Side-chain changes in a minibinder against a Halogeometricum DUF2892 protein

A lone tryptophan, flanked by two arginines, marks one end of the binding site on this target, a DUF2892 domain-containing protein from Halogeometricum. Much of the remaining site is helical and hydrophobic. All structures and binding changes described here are computational predictions, not experimental observations.

Target sequence: MADPEETADRVASWAVRLLGLAVASGGAFYAEQSRLLGATAVLVGLAVFLFPRQARGVGEGLMNVG

Starting binder, 93 residues: SVNMFKKQLKIIINELKKKAKEEDEELIPGISINIGIIIKAITNIVPLSPGEEKILEEIKKLHKELEKQVEKGQPKQAAKTAIEIFDLLKLLV

Predicted structure:
């Protein structure tokens, strides 16, 4: 049987990738109204797609700060 | 600034090209979606010369072919098409 922890990791990574695509897509369309905000969202979203495990680590760190 | 966006986008394009070269069949549909996002982003953010606009039209044509290849389950051909698109995209950034 597949390791449940490994399966959960793959599912979480793909969830993060899909979030990245949604952010990037929204940014690409929003750039008509604000180039700065749109451009930032595109870059962040695409980076999240490329590096979902690293994005998860950054998000976890931000939640634990403070 | 447009120049900062182009610089960072070039880095992202290079990483996406590396992923396409690895021919990870699981990632190919996502790469195709990323290309569509990049096309829209360039359209809204980057001013293009008439020559660059012609390059963008060729990229859009290739992206339609890429979408067909993904739909038909042709990941090796899709990867080749994606790599070609990324090489052309680098001319715009």
């Amino acid at each position: 049987m597949a390791d449940p922890e490994e399966t959960a990791d793959r599912v979480a990574s793909w969830a993060v990738r899909l979030l990245g695509l949604a952010v990037a897509s929204g940014g690409a369309f929003y750039a008509e109204q604000s180039r700065l905000l749109g451009a930032t969202a595109v870059l962040v979203g695409l980076a999240v797609f490329l590096f979902p495990r690293q994005a998860r680590g950054v998000g976890e760190g931000l939640m634990n700060v403070g | 600034s447009v120049n900062m966006f182009k610089k960072q986008l070039k880095i992202i394009i290079n990483e996406l090209k590396k992923k396409a070269k690895e021919e990870d069949e699981e990632l190919i549909p996502g790469i195709s979606i990323n290309i569509g996002i990049i096309i829209k982003a360039i359209t809204n953010i980057v001013p293009l010369s008439p020559g660059e606009e012609k390059i963008l039209e060729e990229i859009k044509k290739l992206h339609k072919e890429l979408e067909k290849q993904v739909e038909k389950g042709q990941p090796k051909q899709a990867a080749k098409t994606a790599i070609e698109i990324f090489d052309l995209l680098k001319l715009l950034v």

The binder's first helix lay along the target from Ala39 to Phe51. Its second helix ran from target Trp14 to target Glu32, with salt bridges from binder Glu26 to target Arg10 and from binder Lys40 to target Glu32. All mutations below are in the binder.

The first variant, L9I with I12P and L27A, scored below the start. In helix 1, Ile9 gained packing against target Leu43, while Pro12 lost it and kept only target Leu46. In helix 2, Ala27 gave up leucine's contacts with target Trp14 and Arg17, and binder Glu26 lost its hydrogen bond to that tryptophan. Both the lost packing and proline's tendency to break helices could have contributed.

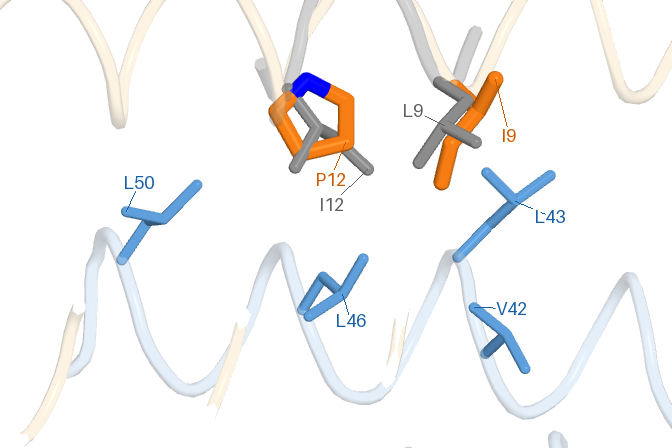
I12P and L9I near target Val42, Leu43, Leu46 and Leu50, with old side chains gray, new ones orange and target residues blue. Here and below, any dashes link polar atoms that lie close in one sampled model; a bond that most other predictions lack is treated as absent in the text.

With Q8H, L16M and I37F, predicted affinity decreased. Binder Gln8 had touched target Leu43, binder Leu16 target Phe49 and Leu50, and binder Ile37 target Leu21, Ala24 and Ser25. The variant could not be placed reliably, so crowding by the new ring is only a guess.

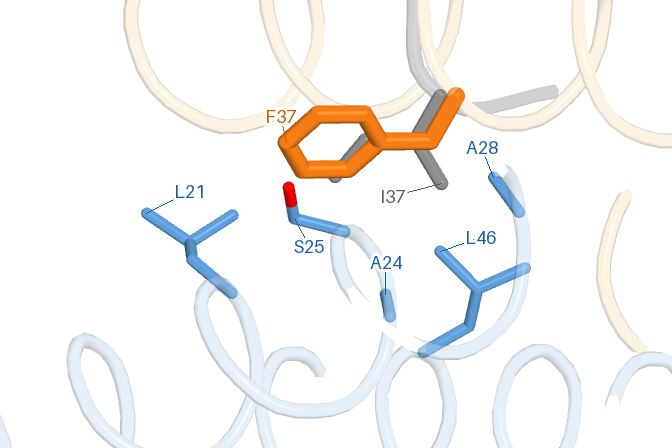
I37F beside target Leu21, Ala24, Ser25 and Ala28.

L9V alone was expected to hurt. Binder Leu9 had only grazed target Leu43 and Leu46, and no dependable arrangement emerged with valine. The contacts explain little, though valine's lower helix propensity may matter.

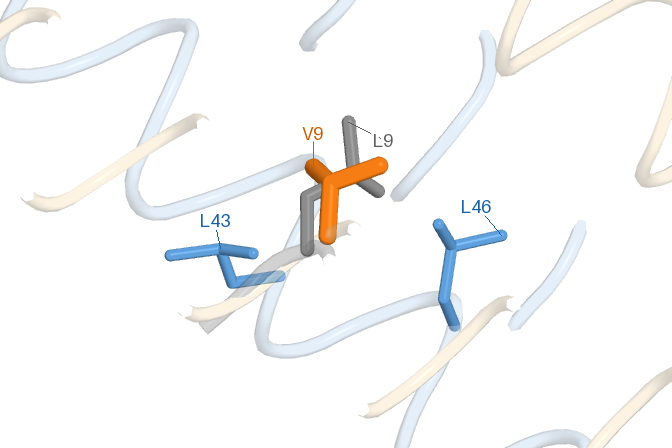
L9V with target Leu43 and Leu46.

Combining I12T, E15V and E26G made the modelled interaction much weaker. Binder Ile12 had rested on target Leu43 and Leu46, and binder Glu15 on target Leu50 and Phe51. The new geometry was uncertain, but threonine offers less hydrophobic surface, and glycine cannot replace glutamate's bonds to target Arg10 and Trp14.

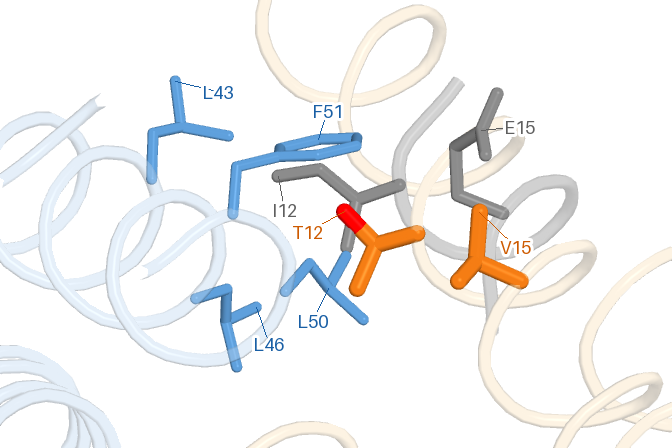
I12T and E15V with target Leu43, Leu46, Leu50 and Phe51.

A variant carrying K19E, E26A and N34H scored far below the start. Binder Lys19 had merely brushed target Leu50, whereas binder Asn34 sat against target Leu46 and Phe49. No trustworthy complex resulted. Losing the salt bridge at position 26 or forcing a ring into position 34 might be responsible.

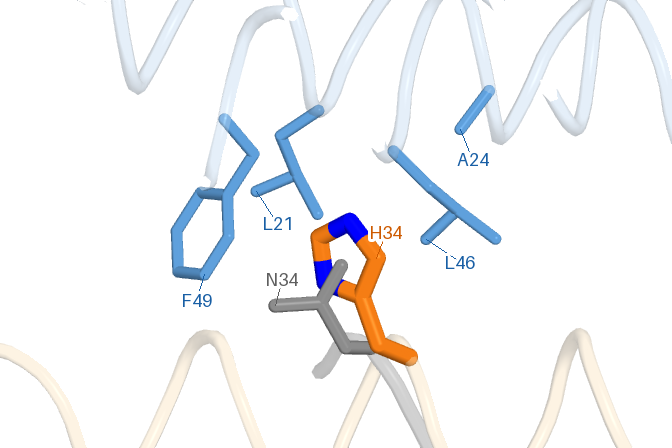
N34H among target Leu21, Ala24, Leu46 and Phe49.

F5D, L9M and K40F left the design far less likely to bind, by the model. Its placement was unresolved, but aspartate put a charge where binder Phe5 had covered target Ala39, Val42 and Leu43. Phenylalanine at position 40 also could not form lysine's salt bridge with target Glu32.

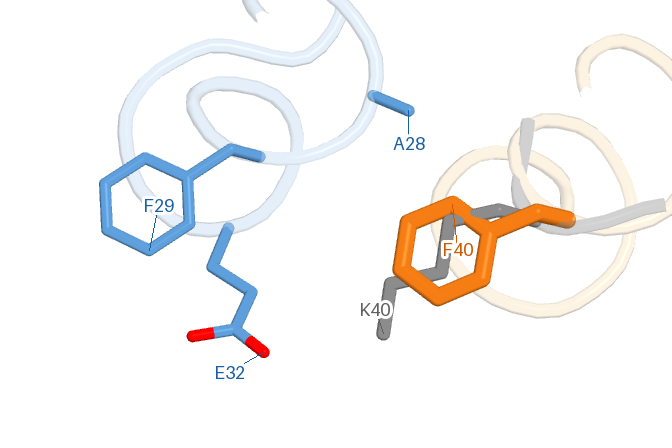
K40F near target Ala28, Phe29 and Glu32.

I12L alone increased predicted affinity and became the running best. Leucine kept the contacts with target Leu43 and Leu46 and added target Ala47 and Leu50. It is the same size as isoleucine but branches farther from the backbone, which probably let it cover more of this hydrophobic patch.

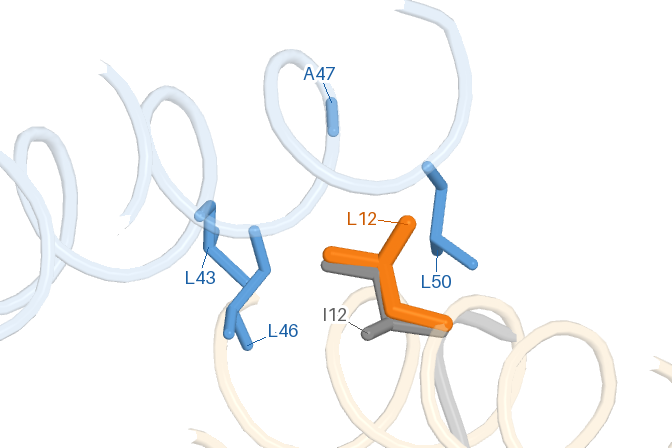
I12L with target Leu43, Leu46, Ala47 and Leu50.

Adding L16F, N44V and L66V strengthened the modelled interaction, and all three were carried forward. Binder Phe16 retained target Phe49 and Leu50 and also reached target Leu46. Binder Val44 lost asparagine's hydrogen bond to the backbone of target Ala28 but lay against target Ala31 and Glu32. Position 66, in helix 3, stayed off the interface, and binder Ile37 lost touch with target Leu21. Broader hydrophobic packing is a plausible cause, though no single mutation can be credited.

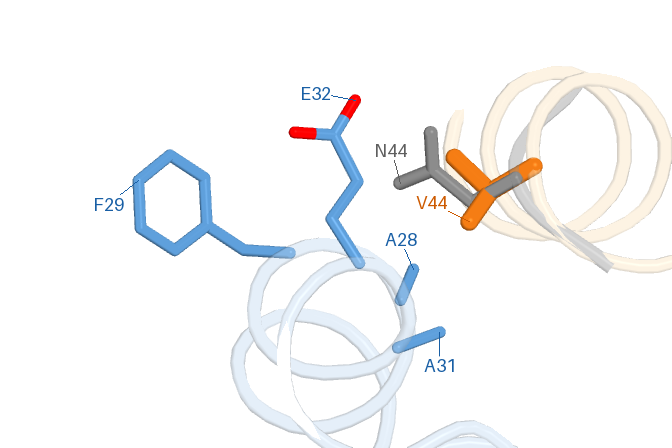
N44V beside target Ala28, Phe29, Ala31 and Glu32.

F16D, I37Y and I38M together scored far below this new running best. With no reliable structure, one suspect is the charge replacing a ring in hydrophobic surroundings. Another is tyrosine's bulk where binder Ile37 had met target Ala24 and Ser25. Methionine may also have disturbed the packing of position 38 against target Leu46.

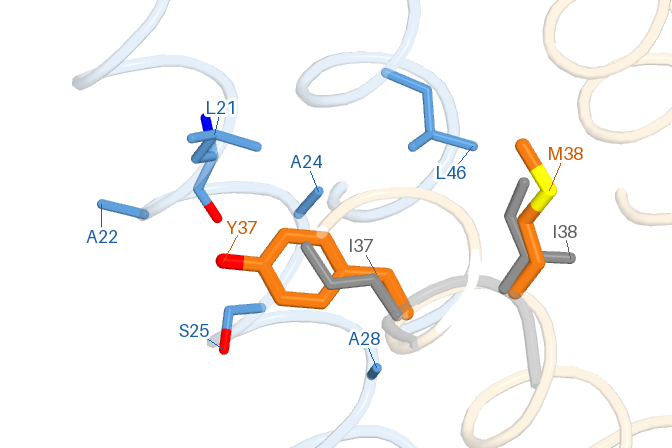
I37Y and I38M, overlaid on the earlier design's pose, near target Leu21, Ala24, Ser25 and Leu46.

Predicted affinity fell sharply with F16Y, I37Q and A41D. All three added polarity to the binding face, and the model found no convincing fit. Aspartate seems especially costly where the small binder Ala41 had touched target Val42, since burying a charge strips away its water.

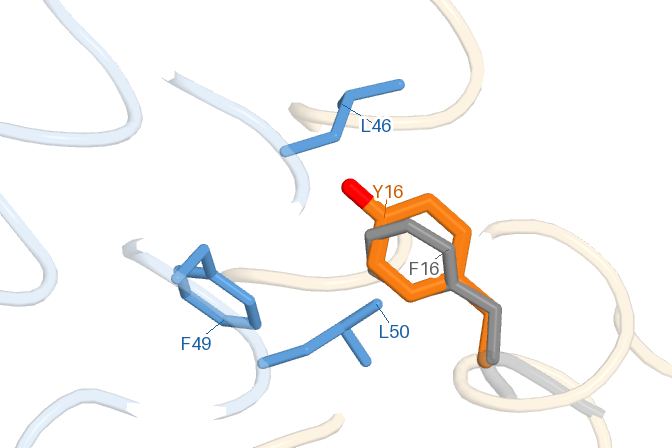
F16Y, overlaid on the earlier design's pose, with target Leu46, Phe49 and Leu50.

G30E by itself was expected to hurt badly. Gly30, in binder helix 2, had made only glancing contact with target Leu21 and Phe49. The variant's position was uncertain, but this spot may lack room for a long, charged side chain.

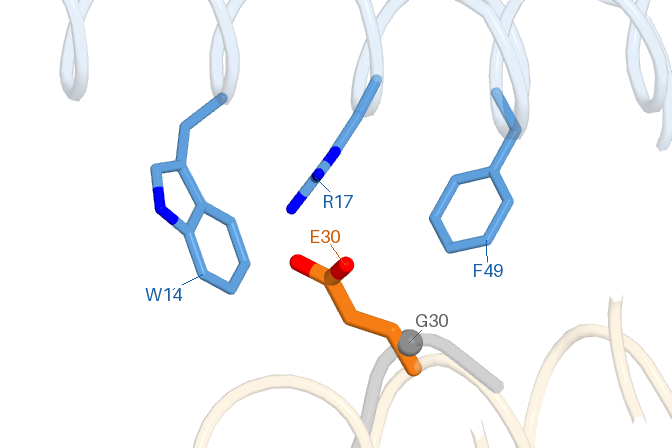
G30E near target Trp14, Arg17 and Phe49.

The combination of I11K, D24P and I45L scored above the running best and replaced it. Binder positions 11 and 24 had no consistent target contact before or after. Binder Leu45 kept isoleucine's packing with target Ala31, Arg35 and Ala39, and both it and binder Val44 gained backbone hydrogen bonds to that arginine. The end of helix 2 may have settled more favorably, although the other two mutations could have helped indirectly.

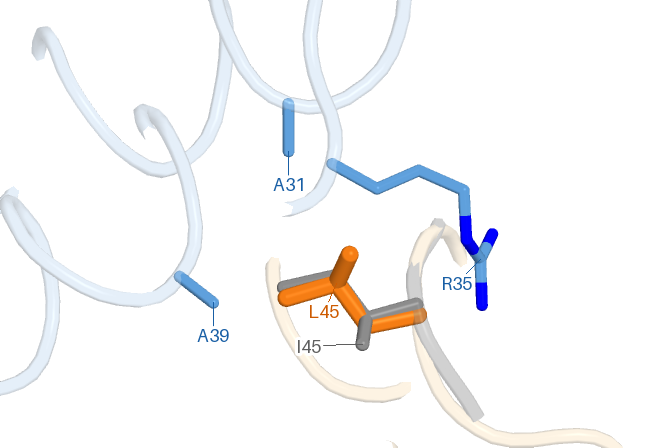
I45L with target Ala31, Arg35 and Ala39.

After E26D, K40E and L45P, the modelled interaction became far weaker. No clear binding mode remained, and each change has a possible cost. Aspartate shortens the reach toward target Arg10, glutamate faces the like charge of target Glu32, and proline could distort the backbone that bonded to target Arg35.

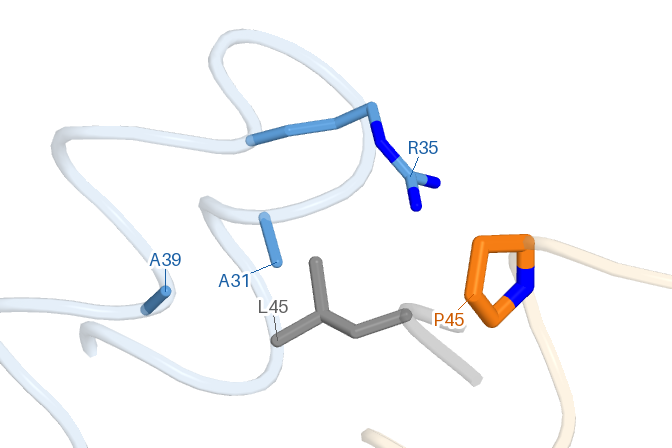
L45P, overlaid on the earlier design's pose, beside target Ala31, Arg35 and Ala39.

By the model, L12Y, L27Y and L45E made binding much less likely. These replaced leucines along the whole interface, and the new contacts could not be established. Tyrosines may be too large against target Ala47 and Trp14, while glutamate would poorly match target Ala31 and Ala39 despite the nearby arginine.

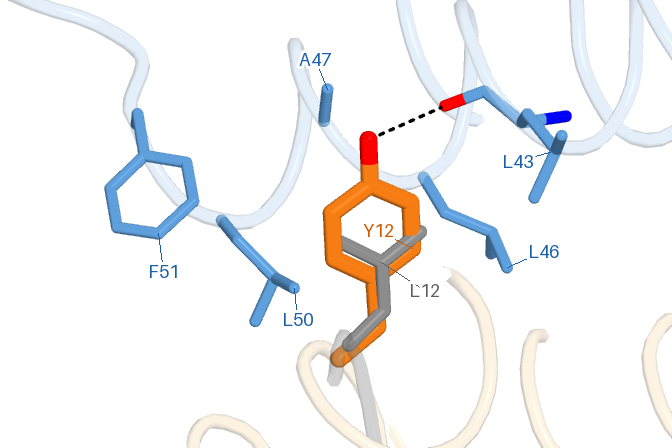
L12Y among target Leu43, Leu46, Ala47 and Leu50.

F5R, K19Y and L45F brought a large decrease in predicted affinity. The complex was poorly defined. Arginine probably suited target Val42 and Leu43 less well than binder Phe5 had, and a rigid ring at position 45 may have crowded target Ala31 and Arg35.

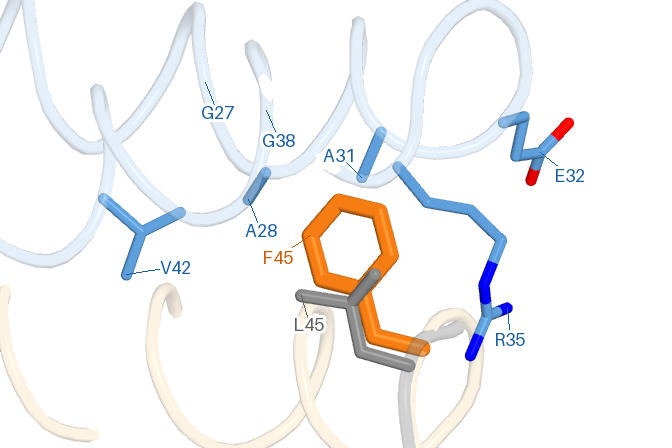
L45F, overlaid on the earlier design's pose, near target Ala31, Arg35, Gly38 and Val42.

The variant with F16R, E26D and I37A scored far below the running best. It gave no credible placement. Possible causes are a charge beside target Leu46 and Phe49, a shorter partner for target Arg10, and less packing against target Ala24 and Ser25.

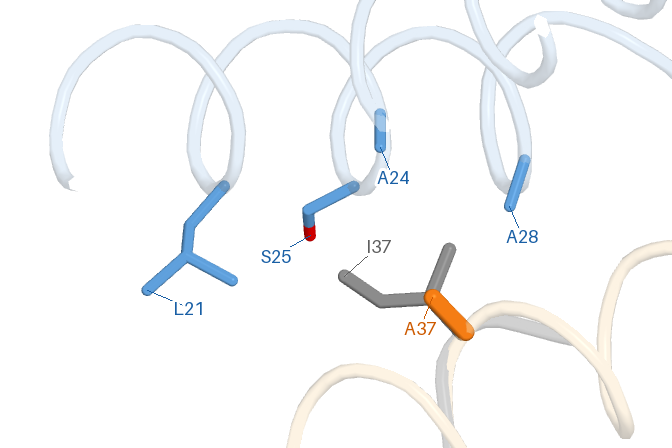
I37A, overlaid on the earlier design's pose, with target Leu21, Ala24, Ser25 and Ala28.

On its own, I31L greatly weakened the modelled interaction. Ile31, in binder helix 2, had lightly touched target Phe49, and leucine made no lasting contact, although binder Glu26 gained a salt bridge with target Arg17. These small changes do not explain so large a drop.

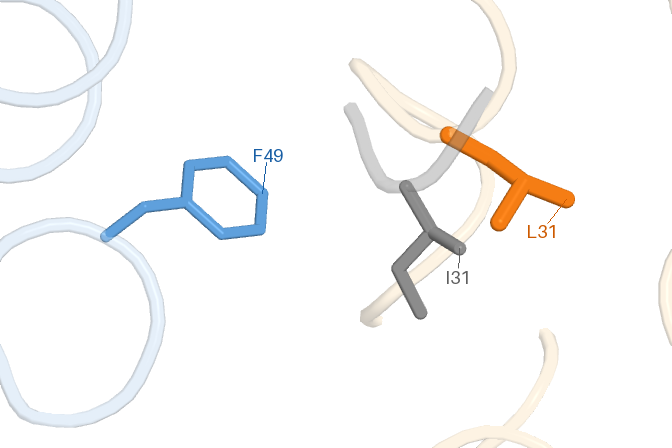
I31L beside target Phe49.

The best design overall carried I11K, I12L, L16F, D24P, N44V, I45L and L66V. It scored far above the start, and its interface was predicted with confidence.

Final sequence: SVNMFKKQLKKLINEFKKKAKEEPEELIPGISINIGIIIKAITVLVPLSPGEEKILEEIKKLHKEVEKQVEKGQPKQAAKTAIEIFDLLKLLV

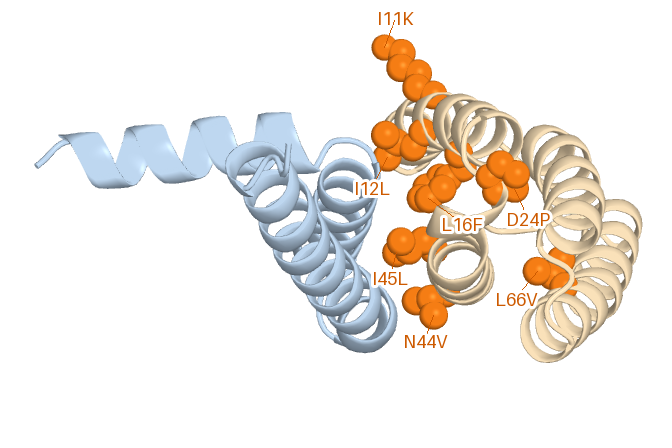
The final complex, with the target pale blue, the binder pale orange and side chains that differ from the start as orange spheres.

For this target, the predictions favor a closely fitted hydrophobic face with polar contacts at its ends. On binder helix 1, that means Phe5, Leu12 and Phe16 covering the target from Ala39 to Leu50, with leucine at 12 the only gain shown in isolation. On binder helix 2, it means aliphatic side chains at 27, 33, 37, 38, 44 and 45, with Gly30 and Ala41 kept small. Binder Glu26 pairs with target Arg10 and Trp14, binder Lys40 with target Glu32, and the backbone at 44 and 45 with target Arg35.

The predictions argue against new charges or prolines on that face and bulky rings at binder positions 12, 37 and 45, though most of this evidence comes from combined mutations. They also favor keeping binder Leu9 and Ile31, where even conservative swaps were expected to hurt despite minimal target contact.